# Fitting an antibody to a PRC-barrel domain

How can an antibody cover a greasy patch of protein while also accommodating the charged groups within it? Nonpolar side chains benefit from burial, but charges pay a price for leaving water. This site on a bacterial PRC-barrel domain-containing protein presents both.

Target: MRFCDLARKEVINVNDCKCLGNVRDLDFDECDGCIKALIVPGPAKWMGCMGREFEVFIPWCRIVKIGPDIILVDIDEKEAKHKVK

Starting antibody Fv: VH: QVELVQSGAEVKKPGESLKISCKGSGYNFAISFTGWVRQAPGKGLEWMGEIFFALSHIEYSPSFQGQVTISADKSISTAYLQWSSLKASDTAMYYCARVGIFSHSVDYWGQGTLVTVSS VL: DIALTQPASVSGSPGQSITISCTGTSSEFGDDVPMSWYQQHPGKAPKLMIYENSKRASGVSNRFSGSKSGNTASLTISGLQAEDEADYYCSSYFLLRNLTVFGGGTKLTVL

The target's strands carry nonpolar Ile12, Val64, Ile66, Ile70 and Leu72 alongside charged Lys65 and Asp74, and a helical segment adds Trp60 and Arg62. Numbering runs sequentially along each chain, without an antibody numbering scheme. All structures and outcomes here are computed predictions about the interface, not measurements. Each trial is compared with the parent sequence, meaning the best design so far.

## Trial 1

Q: A colleague expects heavy-chain H104D in CDR-H3, together with light-chain L95I in CDR-L3, to weaken binding. The starting antibody cannot be placed reliably on the target, so its contacts are unknown. Do the predictions agree?

A: Yes, predicted binding is weaker. The variant has no reliable placement either, and the added charge cannot be judged apart from the altered branching.

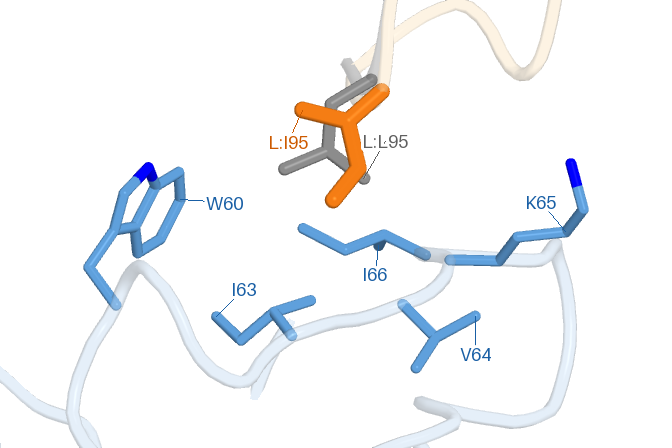
Light-chain L95I, with the old side chain gray, the new one orange, and target Trp60, Ile63, Lys65 and Ile66 blue. These views use one predicted model apiece and draw its polar contacts as dashes; some don't hold up in repeat predictions, and the text doesn't count them.

## Trial 2

Q: In which direction does heavy-chain H104L alone push binding?

A: Downward, in the model. No dependable contacts explain this, though leucine may lack something that histidine's polar ring supplies.

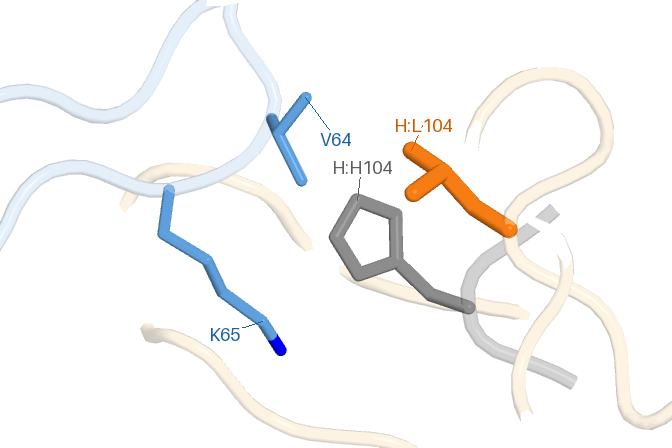
Heavy-chain H104L with target Val64 and Lys65.

## Trial 3

Q: Heavy-chain H57W enlarges a CDR-H2 ring, while light-chain Y93D replaces a CDR-L3 ring with an acid. Does the pair favor or disfavor binding?

A: It is predicted to do neither and is dropped. The placement stays uncertain, and the tie could reflect two neutral mutations or two opposing ones.

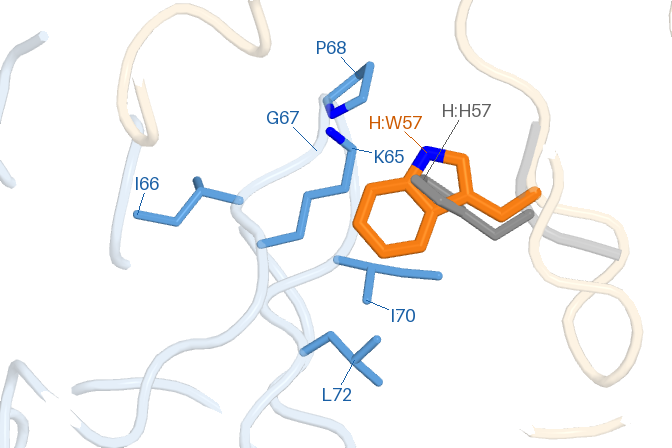
Heavy-chain H57W with target Lys65, Ile70 and Leu72.

## Trial 4

Q: Is heavy-chain L55I in CDR-H2, combined with light-chain N98G in CDR-L3, harmful or helpful?

A: Neither, apparently: predicted binding is similar, so the parent sequence stays. Heavy-chain Ile55 grazes target Ile12, Cys17, Ile70 and Leu72, while light-chain Gly98 finds no consistent partner.

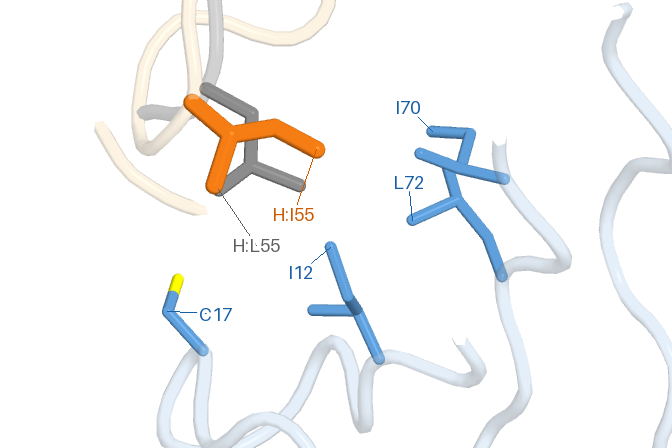
Heavy-chain L55I with target Ile12, Cys17, Ile70 and Leu72.

## Trial 5

Q: Does light-chain Y93L render the antibody less effective at binding?

A: Yes, the model finds it less effective. Losing the aromatic ring or its hydroxyl may matter, but the structure is too uncertain to tell.

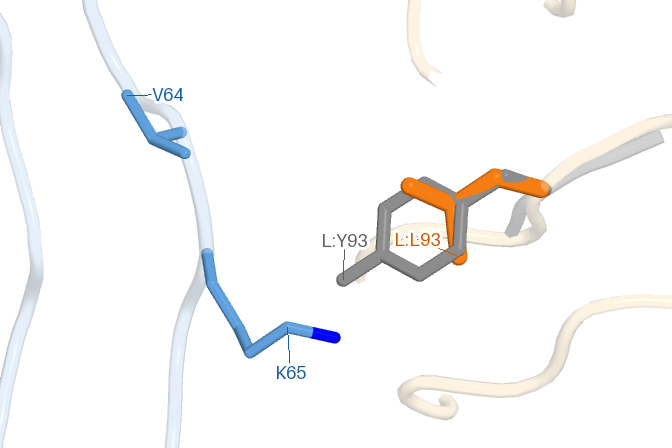
Light-chain Y93L with target Val64 and Lys65.

## Trial 6

Q: Does the light-chain N98F variant bind more tightly than the parent sequence?

A: No, computed binding is weaker. A bulky nonpolar ring may suit this position less than a small amide does, though no trustworthy contacts confirm it.

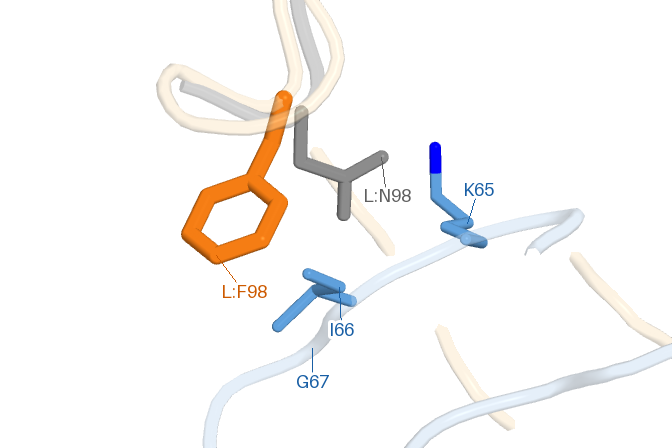
Light-chain N98F with target Lys65, Ile66 and Gly67.

## Trial 7

Q: Light-chain Y93W keeps an aromatic side chain but enlarges it. Is binding poorer, as a colleague suspects?

A: Yes, according to the prediction. The geometry remains unresolved, but since leucine also loses here, tyrosine's particular shape or hydroxyl probably matters.

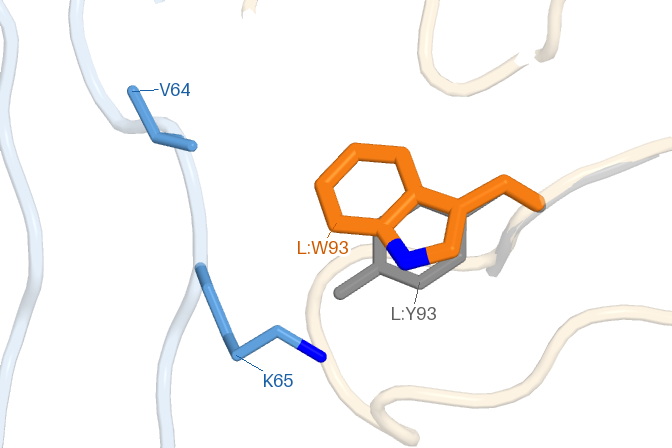
Light-chain Y93W with target Val64 and Lys65.

## Trial 8

Q: Which way does light-chain L95F, from a branched side chain to an aromatic one, move binding?

A: Predicted binding stays put, and leucine is retained. The position may tolerate a larger nonpolar group, although the antibody's placement is still unclear.

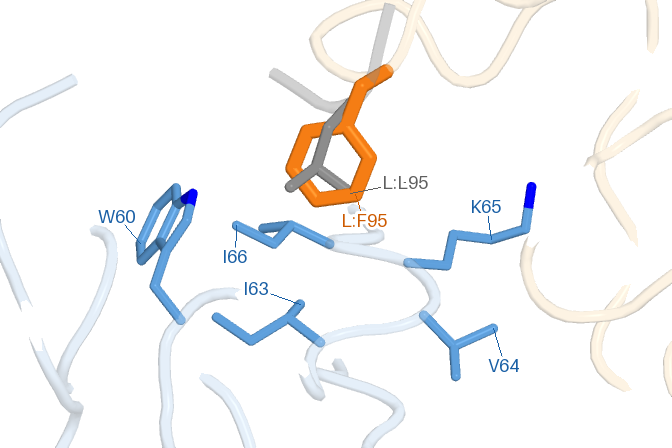
Light-chain L95F with target Trp60, Ile63, Lys65 and Ile66.

## Trial 9

Q: Heavy-chain E50G removes an acid from CDR-H2, and light-chain L96M makes a CDR-L3 side chain more flexible. Is binding favored or disfavored?

A: The model disfavors it, so the starting design remains the parent sequence. Without reliable contacts or separate variants, neither mutation can take the blame.

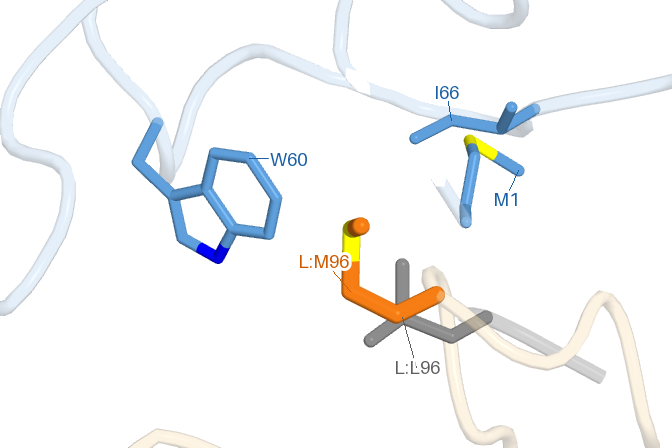
Light-chain L96M with target Met1, Trp60 and Ile66.

## Trial 10

Q: Heavy-chain H57Y trades an imidazole for a phenol in CDR-H2. Is that harmful or helpful?

A: Helpful, the prediction suggests, and this variant becomes the parent sequence. The antibody now has a credible placement, with Tyr57 resting against target Ile70 and Leu72. The larger ring plausibly covers these nonpolar strand residues better.

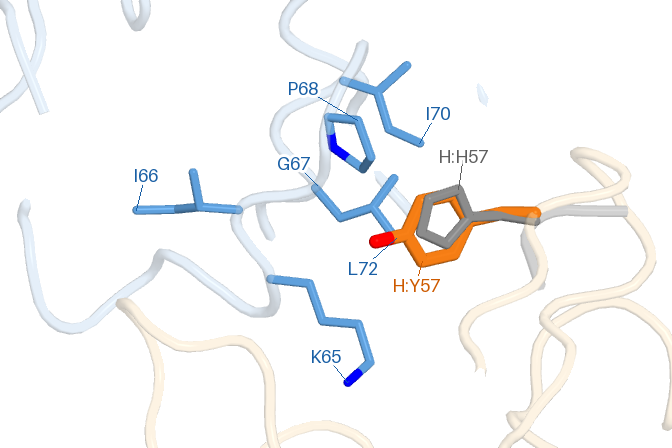
Heavy-chain H57Y with target Lys65, Ile70 and Leu72.

## Trial 11

Q: Heavy-chain Phe52 in CDR-H2 lies against target Val14. Does F52L make the antibody a less effective binder?

A: Yes, it is predicted to be less effective. Leu52 only brushes target Leu72, and target Lys65 loses both its contact with heavy-chain Glu50 and its hydrogen bond to light-chain Tyr93. The ring may therefore help seat the wider interface.

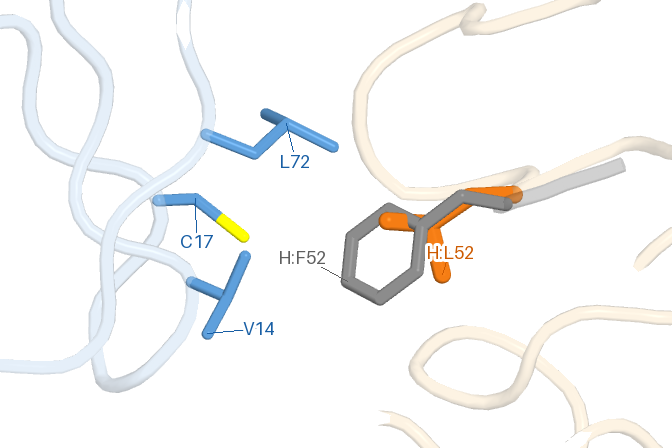
Heavy-chain F52L with target Val14, Cys17 and Leu72.

## Trial 12

Q: Heavy-chain Tyr57 touches target Ile70 and Leu72. Does Y57W give tighter binding?

A: No, modelled binding is essentially unchanged, so tyrosine stays. Trp57 keeps those contacts and adds target Lys65, Ile66 and Gly67, while heavy-chain Glu50 loses touch with Lys65. Either large ring seems to serve, which suggests that light-chain Y93D cancels a benefit from tryptophan in trial 3.

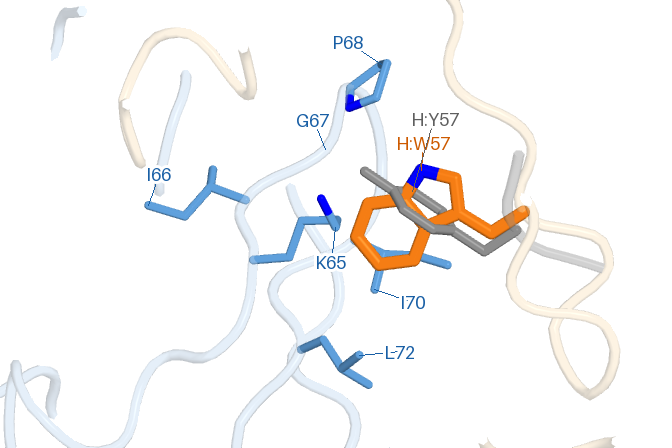
Heavy-chain Y57W with target Lys65, Ile66, Gly67, Ile70 and Leu72.

## Trial 13

Q: Heavy-chain F52G removes the side chain that meets target Val14. Is a colleague justified in expecting poorer binding?

A: Yes, predicted binding falls, and the antibody can no longer be placed with confidence. This again points to a supporting role for the ring, though glycine may also loosen the loop.

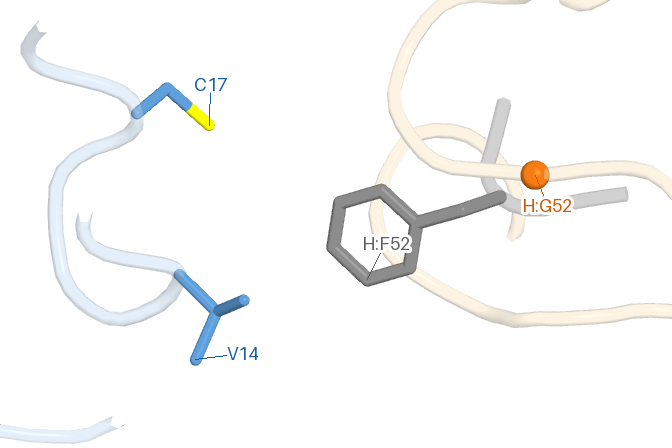
Heavy-chain F52G with target Val14 and Cys17.

## Trial 14

Q: Light-chain Asn98 hydrogen-bonds to target Lys65. In which direction does N98R push binding?

A: Nowhere, by the computation, and asparagine stays. Arg98 hydrogen-bonds to the backbone of target Ile66 and lies along Ile66, Gly67 and Pro68. Target Lys65 gains a salt bridge with heavy-chain Glu59 and contact with light-chain Tyr93, but loses contact with heavy-chain Glu50. That loss, and repulsion between arginine and nearby target Lys9, may offset the gains.

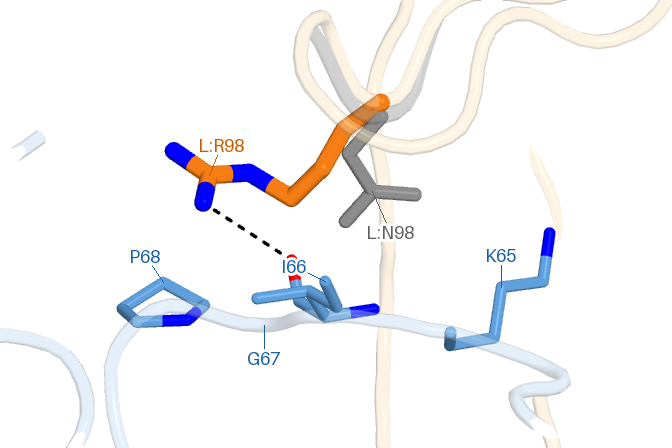
Light-chain N98R with target Lys65, Ile66, Gly67 and Pro68.

## Trial 15

Q: Heavy-chain Ile101 in CDR-H3 sits against target Val64. Does I101L favor or disfavor binding?

A: It favors predicted binding and is carried forward. Leu101 still meets Val64, while heavy-chain Phe33 loses its contact with that residue. These contacts do not explain the improvement.

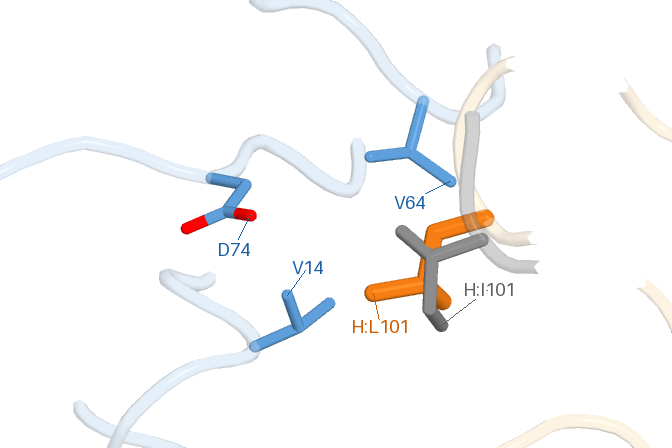
Heavy-chain I101L with target Val14, Val64 and Asp74.

## Trial 16

Q: Next door, heavy-chain Phe102 touches target Arg62, Val64 and Asp74. Does F102L harm or help?

A: It helps in the model and joins the parent sequence. Leu102 keeps the same partners. Light-chain Tyr93 now leans on target Lys65, and light-chain Asn98 shifts its hydrogen bond from Lys65 to the backbone of target Ile66. The smaller side chain may let neighboring loops settle more favorably.

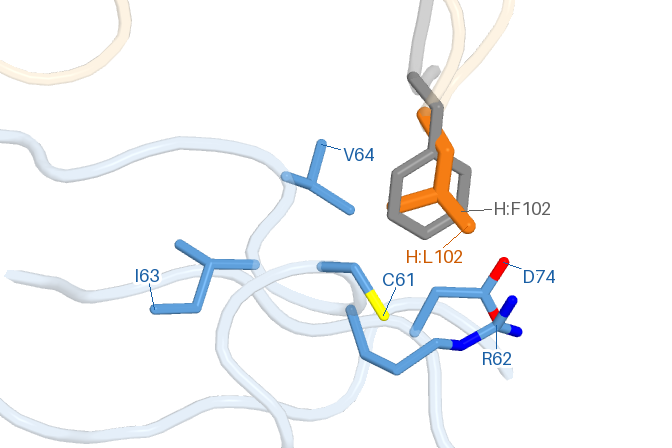
Heavy-chain F102L with target Arg62, Val64 and Asp74.

## Trial 17

Q: Heavy-chain Leu101 contacts target Val64. With Leu102 now beside it, does the reversal L101I make binding less effective?

A: No, it is predicted to be about equally effective, and leucine stays. Ile101 touches target Val64 and Asp74, while heavy-chain Phe33 trades target Leu72 for Val64. Leucine's earlier advantage seems to depend on its neighbor.

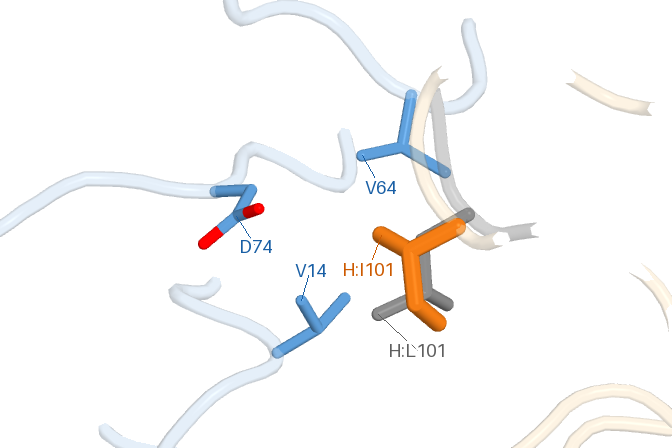
Heavy-chain L101I with target Val14, Val64 and Asp74.

## Trial 18

Q: Heavy-chain Ile31 in CDR-H1 grazes target Val14, and light-chain Met35 in CDR-L1 makes no lasting target contact. Do I31L and M35V together tighten binding?

A: Yes, predicted binding is tighter, and both are kept. Heavy-chain Leu31 skims target Val14, Asn15 and Cys17, while light-chain Val35 has no regular target partner. Such light contacts explain little, and neither mutation can be credited alone.

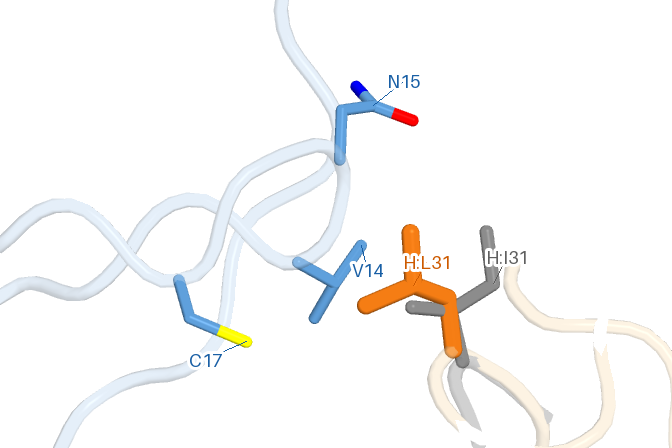
Heavy-chain I31L with target Val14, Asn15 and Cys17.

## What this target wants from a binder

The best design carries heavy-chain I31L, H57Y, I101L and F102L with light-chain M35V. It is predicted to bind far better than the start, through a confidently modelled interface.

Its sequence: VH: QVELVQSGAEVKKPGESLKISCKGSGYNFALSFTGWVRQAPGKGLEWMGEIFFALSYIEYSPSFQGQVTISADKSISTAYLQWSSLKASDTAMYYCARVGLLSHSVDYWGQGTLVTVSS VL: DIALTQPASVSGSPGQSITISCTGTSSEFGDDVPVSWYQQHPGKAPKLMIYENSKRASGVSNRFSGSKSGNTASLTISGLQAEDEADYYCSSYFLLRNLTVFGGGTKLTVL

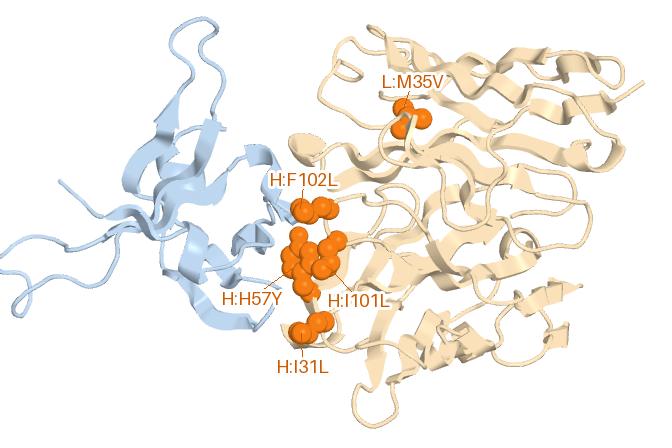
The final complex, with the target pale blue, the binder pale orange, and side chains that differ from the start as orange spheres.

The predictions favor nonpolar cover for the target's nonpolar surface. On the heavy chain, that means tyrosine or tryptophan at 57 over target Ile70 and Leu72, phenylalanine at 52 against Val14 and Cys17, and leucine at 102 beside Val64. With Leu102 present, either leucine or isoleucine serves at 101. In the final model, heavy-chain Leu55 also covers target Ile12, and light-chain Leu95 and Leu96 meet target Trp60.

They also favor polar partners around target Lys65. In that model it forms salt bridges with heavy-chain Glu50 and Glu59, flanked by heavy-chain Phe33 and light-chain Tyr93, although neither acid is tested alone. Nearby, heavy-chain His104 and light-chain Asn98 hydrogen-bond to the target backbone at Val64 and Ile66, respectively.

The predictions argue against shrinking heavy-chain Phe52, replacing light-chain Tyr93 with leucine or tryptophan, and giving up those backbone partners for nonpolar side chains, as in heavy-chain H104L and light-chain N98F.